# Nanobody design against a Paenibacillus PqqD family chaperone

The target is a lasso peptide biosynthesis PqqD family chaperone from Paenibacillus.

Target sequence: MMANGTLTMGHIIAQTKGNLVSNMDNDKVLMSINSGKYYNLGGIGGKIWELIETPVSVEEIVAALTVEYEVGTAECSSQVLAFLHNLLQEQLIEANVGAGIHSK

Starting nanobody, numbered sequentially along the chain: EVQLVESGGGLVQPGGSLRLSCAASGFTISGYIMAWFRQAPGKEREFVAESMGLSMLAYGASVVGRFTMSRDDSKNTVYLQMNSLRAEDTAVYYCAAKRIGSPSVDFEYWGQGTLVTVSS

Backbone model:
Amino acid sequence: MMANGTLTMGHIIAQTKGNLVSNMDNDKVLMSINSGKYYNLGGIGGKIWELIETPVSVEEIVAALTVEYEVGTAECSSQVLAFLHNLLQEQLIEANVGAGIHSK
Amino acid sequence: EVQLVESGGGLVQPGGSLRLSCAASGFTISGYIMAWFRQAPGKEREFVAESMGLSMLAYGASVVGRFTMSRDDSKNTVYLQMNSLRAEDTAVYYCAAKRIGSPSVDFEYWGQGTLVTVSS
């Protein structure tokens, strides 16, 4: 887990353990045992969460989003990095600077 | 000057609803993580809700399913819709802001608060 470094496009992102998905009314809600918070999964943030069900690089996340949405790569990269930084602070994800190996 | 101004607090009966607003000036909320906290008399400040960015929202366990946060970037305002209110929701509610991508976990800007009293 990256403690104080800045996330980069090459980092591999994965969901941490201890997160449960449940339905509350018509919404999917992520419950974090670590934080005790409930997260409403929707929109682009929810899409990113789905993409990282398997470890993927930030670059791959950005590529998938630019294909699905009409956004510029630079703007998308900036917003994705900022969002992932927030998830890292919430201990919802982990980021690894591995040997460049991407697991499926 | 950066300001966050909460409004919409008041006296409401148990089971009732109330909508809080937080108007920001001096900065554009689109670049910020916006959040709601509350503090009841004699208690520590409690997390209520946060816009995580990209339409993802976080809620505290005590309010999930009853409170809904939203934001309107065109009005530079965030909202907290509070439904099914209970006496234990009585508190001063604060709006807070932190730059997206900030390395700090601490919120940079805080409003003055708005009082919500849930009483029969």

All structures here are computed rather than measured, so every effect on binding is a prediction.

## CDR2 and the CDR3 loop

The predicted effect of L54->I, M56->V and S102->G together is strongly unfavorable. In the starting design, our first reference, L54 rests on target I44 and F83, M56 on target Y39, L41, F83 and L87, and the S102 backbone hydrogen-bonds to target H85 and Q89. The candidate has no reliable bound model. Beta-branched side chains may fit these hydrophobic sites poorly, but no substitution is isolated.

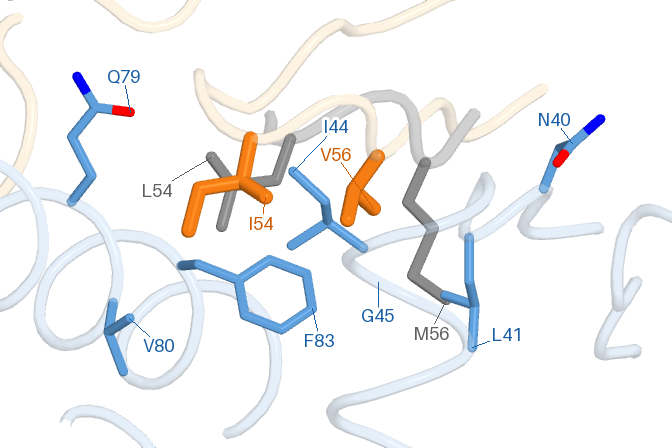
L54->I and M56->V near target L41, I44 and F83, with old side chains gray, new ones orange and target residues blue. The close-ups each come from a single predicted structure, whose polar contacts are dashed; the description keeps to bonds found in a majority of the models.

Modeling S55->L gives a strongly detrimental verdict. Serine only grazes target N40, G42 and G43, yet leucine leaves the complex without a dependable pose. A bulky nonpolar group probably suits this stretch of target backbone poorly.

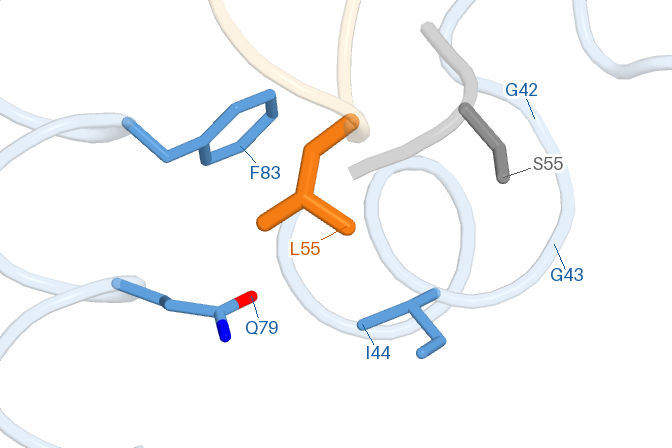
S55->L beside target G42, G43 and I44.

Looking at L57->E, A58->L and P103->I, the binding prediction is very unfavorable. The reference's L57 pairs backbone to backbone with target N40, A58 lies against target Y39, and the P103 backbone hydrogen-bonds to target Q89. No convincing placement emerges; crowding at binder position 58 is one possibility.

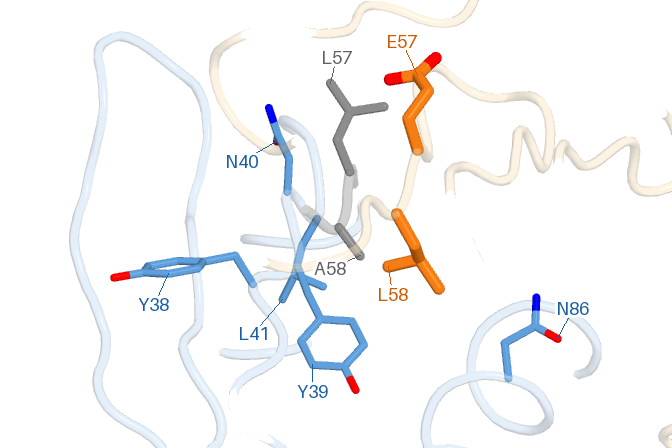
A58->L and L57->E along target Y38, Y39 and N40.

In a word, the prediction for P103->N is neutral. Proline's backbone hydrogen bond to target Q89 gives way to faint contact with target N4, H85 and Q89, so that bond seems dispensable. The reference stays.

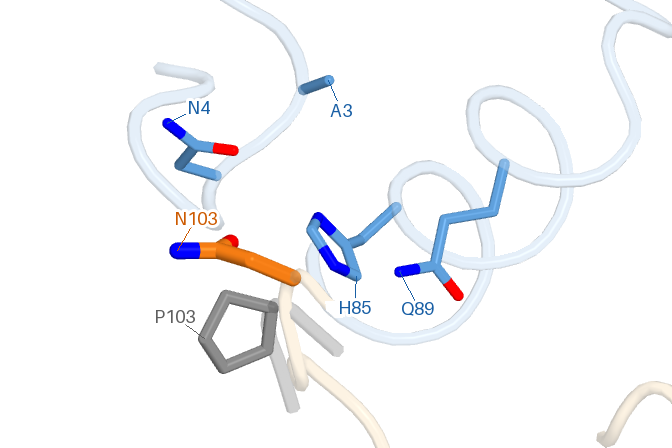
P103->N near target N4, H85 and Q89.

## The pocket by target F83 and its surroundings

The verdict on L54->F is improved predicted binding. Phenylalanine keeps leucine's packing on target I44 and F83 and its backbone hydrogen bond with target G45, while also reaching target I48, Q79 and V80. The ring likely fills this largely hydrophobic pocket between helices more completely. This candidate becomes the reference.

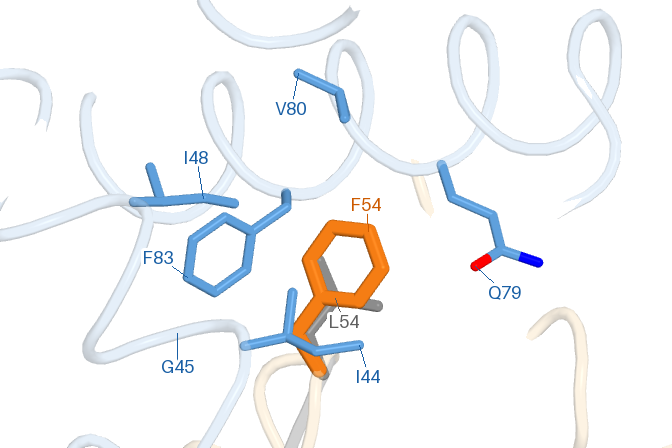
L54->F among target I44, I48, Q79, V80 and F83.

For F54->M, L57->I and Y59->H, the computed effect is strongly unfavorable. The candidate gives up the pocket's ring and alters the residues whose backbones pair with target N40 and Y38. Its placement is uncertain, so which contacts survive is unknown.

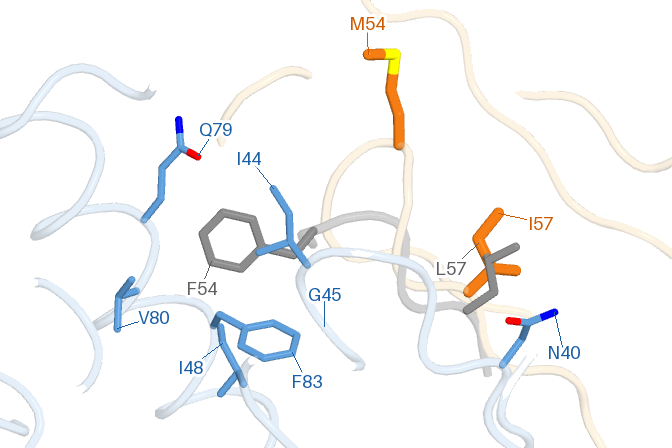
F54->M and L57->I, overlaid on the reference pose, near target N40, I44 and F83.

The E50->D, G53->W, S104->W candidate is modeled as highly detrimental. Framework-adjacent E50 of CDR2 forms a salt bridge with target K37, despite the like charge of target E90 nearby; G53 skims target F83, and S104 skims target Q89. No trustworthy pose results. Aspartate may be too short for the bridge, or either tryptophan too large.

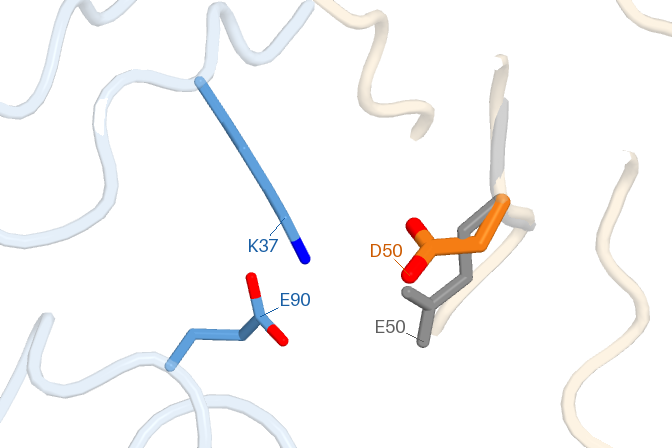
E50->D, overlaid on the reference pose, with target K37 and E90.

Looking at F54->M, Y59->I and P103->W, the expected effect is very unfavorable, again without a settled pose. Flexible methionine may replace the pocket's ring poorly, although the substitutions facing target Y38 and Q89 could also contribute.

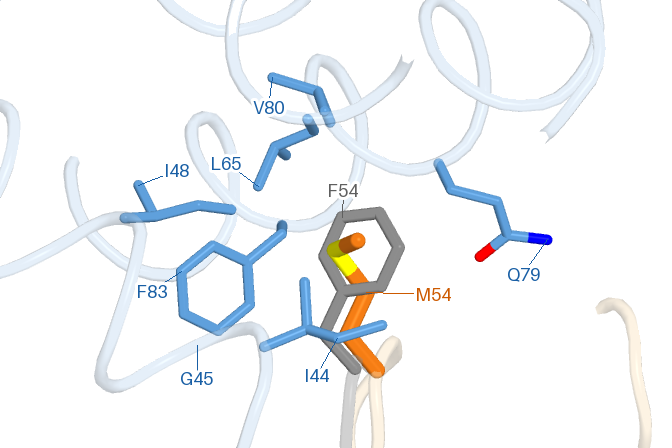
F54->M among target I44, I48, V80 and F83.

## The target strand and adjoining hydrophobic surface

Summed up briefly, A58->Q is predicted to be much worse. Alanine's methyl group sits against target Y39, between binder residues that pair with the target strand. Glutamine yields no credible complex, suggesting that space here is tight, which also fits the earlier leucine candidate.

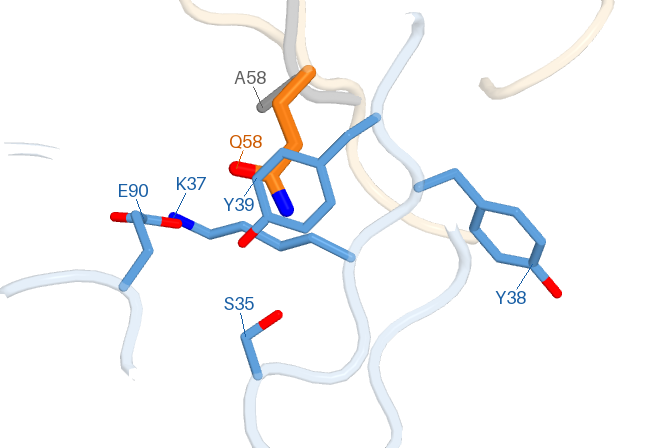
A58->Q, overlaid on the reference pose, near target K37, Y38 and Y39.

The verdict on F54->M, L57->F and P103->M is sharply reduced predicted binding, with no reliable pose. The pocket loses its ring while another is added opposite target N40, and the proline by target Q89 goes. Each F54->M candidate so far fares badly, but always with other substitutions present.

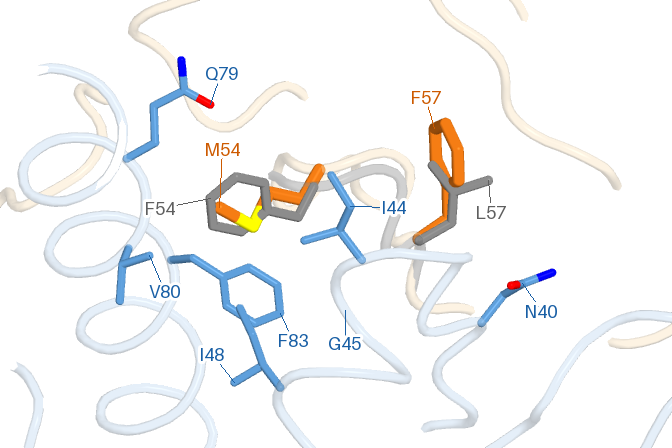
F54->M and L57->F near target N40, I44 and F83.

The modeled effect of F54->L, M56->L and V105->P is strongly unfavorable, and the binding mode is unresolved. Reverting position 54 undoes an earlier gain. Branched leucine may also fit less well than methionine beside target Y39 and L87, while proline constrains CDR3 where V105 leans on target Q89.

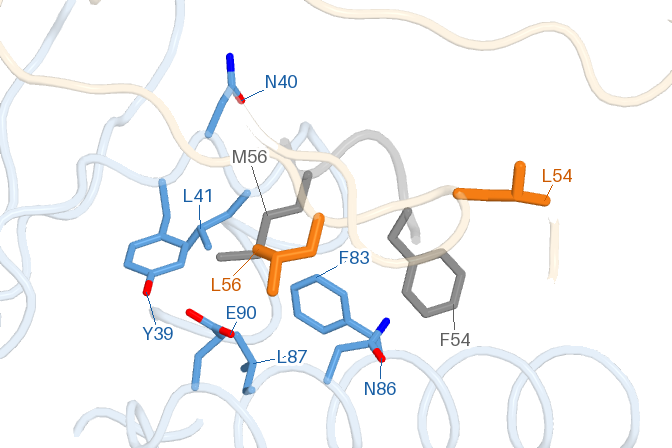
M56->L and F54->L near target Y39, L41, F83 and L87.

Modeling Y59->L, S102->G and P103->I gives an inconsequential verdict. L59 preserves the backbone pairing with target Y38, which evidently does not require tyrosine. G102 loses the hydrogen bonds to target H85 and Q89, and I103 has no persistent contact, at little apparent net cost. The reference is unchanged.

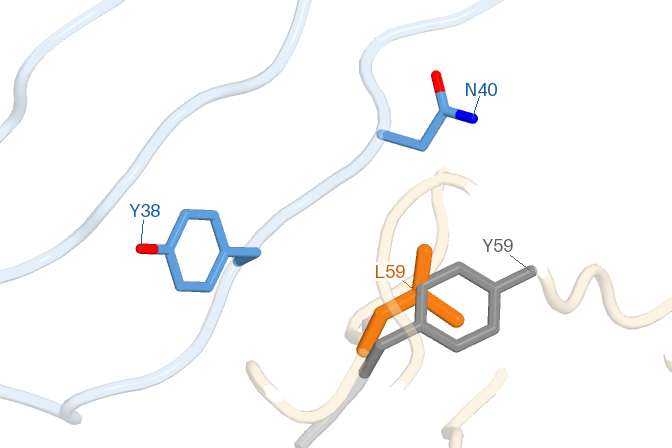
Y59->L beside target Y38 and N40.

Looking at M56->F, the binding prediction is very unfavorable. Phenylalanine keeps methionine's contacts with target Y39, L41, F83 and L87 and adds target N40, so the contacts do not explain the drop. The site may need a slender, flexible chain, consistent with the valine and leucine candidates.

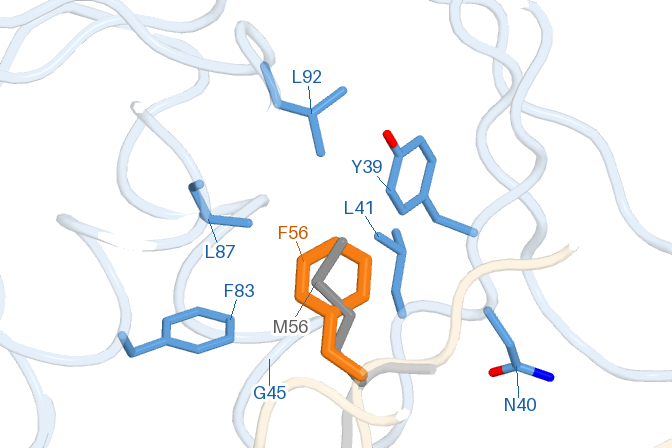
M56->F among target Y39, L41, F83 and L87.

Put simply, M52->N, F54->V and Y59->N together are expected to be much worse. No dependable complex forms in the model. Asparagine replaces the methionine covering target Y39, N86 and E90, valine probably underfills the pocket, and the side chain opposite target Y38 shrinks.

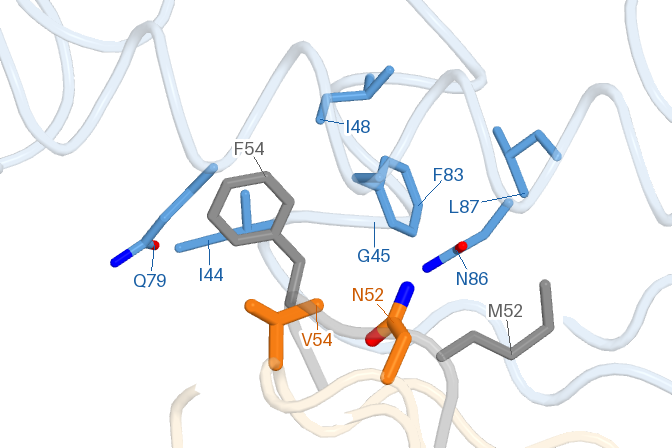
F54->V and M52->N, overlaid on the reference pose, near target I44, F83 and N86.

## The target's helical face and glycine turn

The verdict on I29->L, M52->I and S55->D is improved predicted binding. I52 still packs against target Y39 and E90, adds target F83, and exchanges packing on target N86 for a backbone hydrogen bond. D55 only brushes target N40 and G42, CDR1 position 29 has no stable contact before or after, and F54 loses its hydrogen bond with target G45. The new I52 contacts are a plausible but unisolated cause. All these substitutions enter the reference.

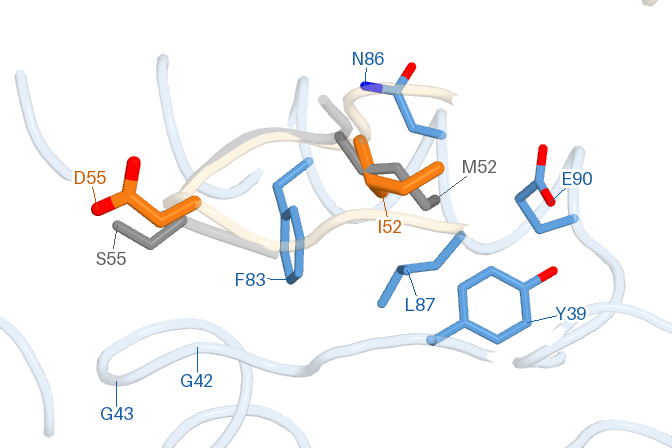
M52->I and S55->D near target Y39, G42, F83 and N86.

For I33->P, Y59->W and S104->I, the predicted effect is unfavorable. Proline retains little of the CDR1 packing that I33 makes on target N86, and I104 loses the backbone hydrogen bond that S104 makes to target Q89 in this reference. W59 keeps the pairing with target Y38, so the losses along the helix seem the likelier explanation.

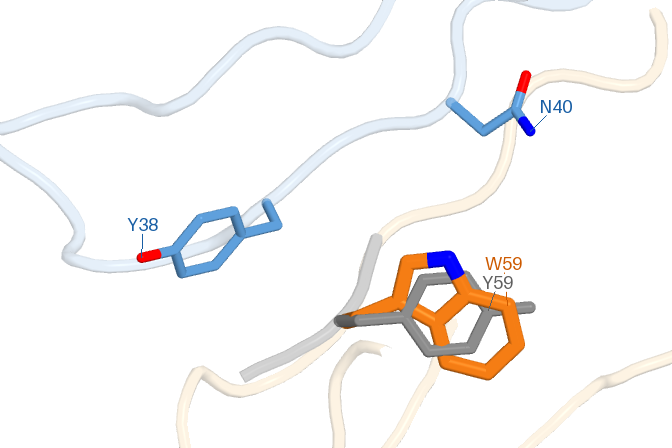
Y59->W beside target Y38 and N40.

The I33->E, G101->F, F107->Y candidate is modeled as beneficial. E33 keeps the packing on target N86 and adds a hydrogen bond, a natural match for an amide. Where glycine hardly reaches target H85, F101 covers target L81, A82 and H85, although binder I100 loses contact with target A82. Position 107 has no lasting contact either way. The new hydrogen bond, the new packing or both may help, and the whole set is carried forward.

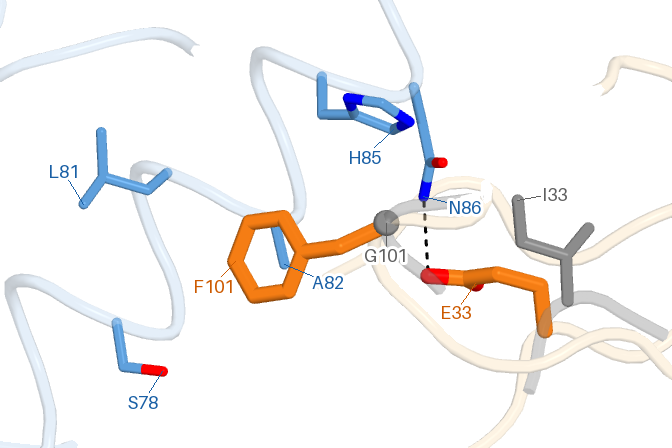
G101->F and I33->E against target L81, A82, H85 and N86.

Looking at F54->T, D55->L and F101->H, the computed outcome is very unfavorable. In the current reference, D55 lies against target G42 and G43 and hydrogen-bonds to the backbone of target G43, I44 and G45. Leucine cannot make those side-chain bonds and, as the pose shifts, lands on target F83. T54 and H101 keep no steady contacts. Binder E33 and I52 lose their hydrogen bonds to target N86, and I52 trades packing on target F83 for target N86. These losses fit the decline but cannot be ranked.

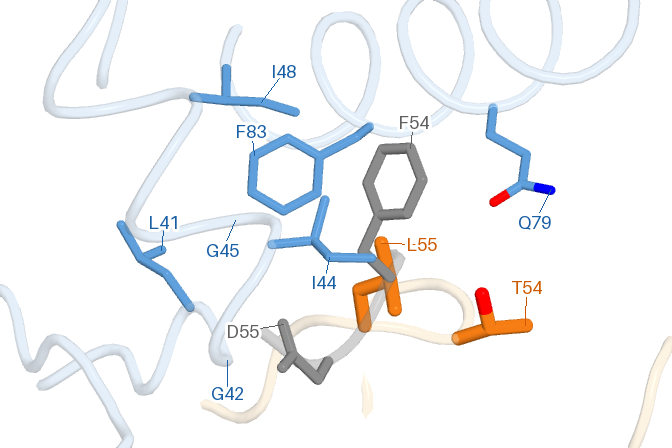
D55->L and F54->T near target G42, I44, G45 and F83.

## The resulting design

The best design carries I29->L, I33->E, M52->I, L54->F, S55->D, G101->F and F107->Y. It is predicted to bind far better than the start, with a confidently modeled interface.

Final sequence: EVQLVESGGGLVQPGGSLRLSCAASGFTLSGYEMAWFRQAPGKEREFVAESIGFDMLAYGASVVGRFTMSRDDSKNTVYLQMNSLRAEDTAVYYCAAKRIFSPSVDYEYWGQGTLVTVSS

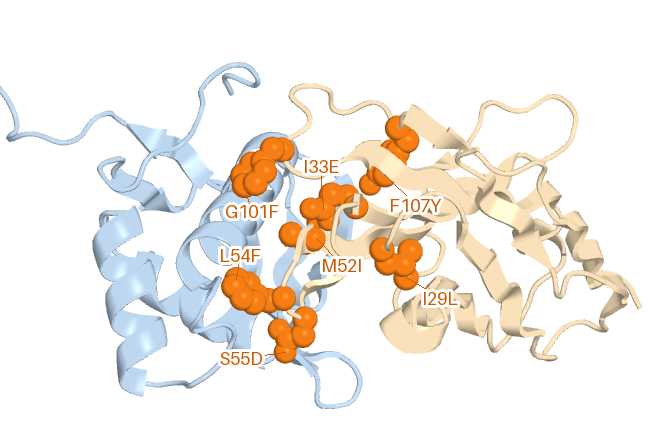
The final complex, with the target pale blue, the binder pale orange and side chains that differ from the start as orange spheres.

## What the predictions favor

CDR2 carries most of the interface. The predictions favor phenylalanine at binder 54 for the pocket by target I44 and F83, the only gain isolated by a single substitution. They also favor methionine at 56 and small alanine at 58, both against target Y39. Binder 57 and 59 pair with the target strand through their backbones, and 59 appears to accept leucine. The retained E50 bridges to target K37.

Support for other choices comes from combinations: isoleucine at binder 52, aspartate at 55 facing the backbone at the start of the target helix, glutamate at 33 for target N86, and an aromatic ring at 101 over target L81, A82 and H85. Binder 102 and 103 seem more tolerant.

The models argue most directly against leucine at binder 55, phenylalanine at 56 and glutamine at 58. Giving up the ring at 54 also looks risky, though that is only tested alongside other substitutions.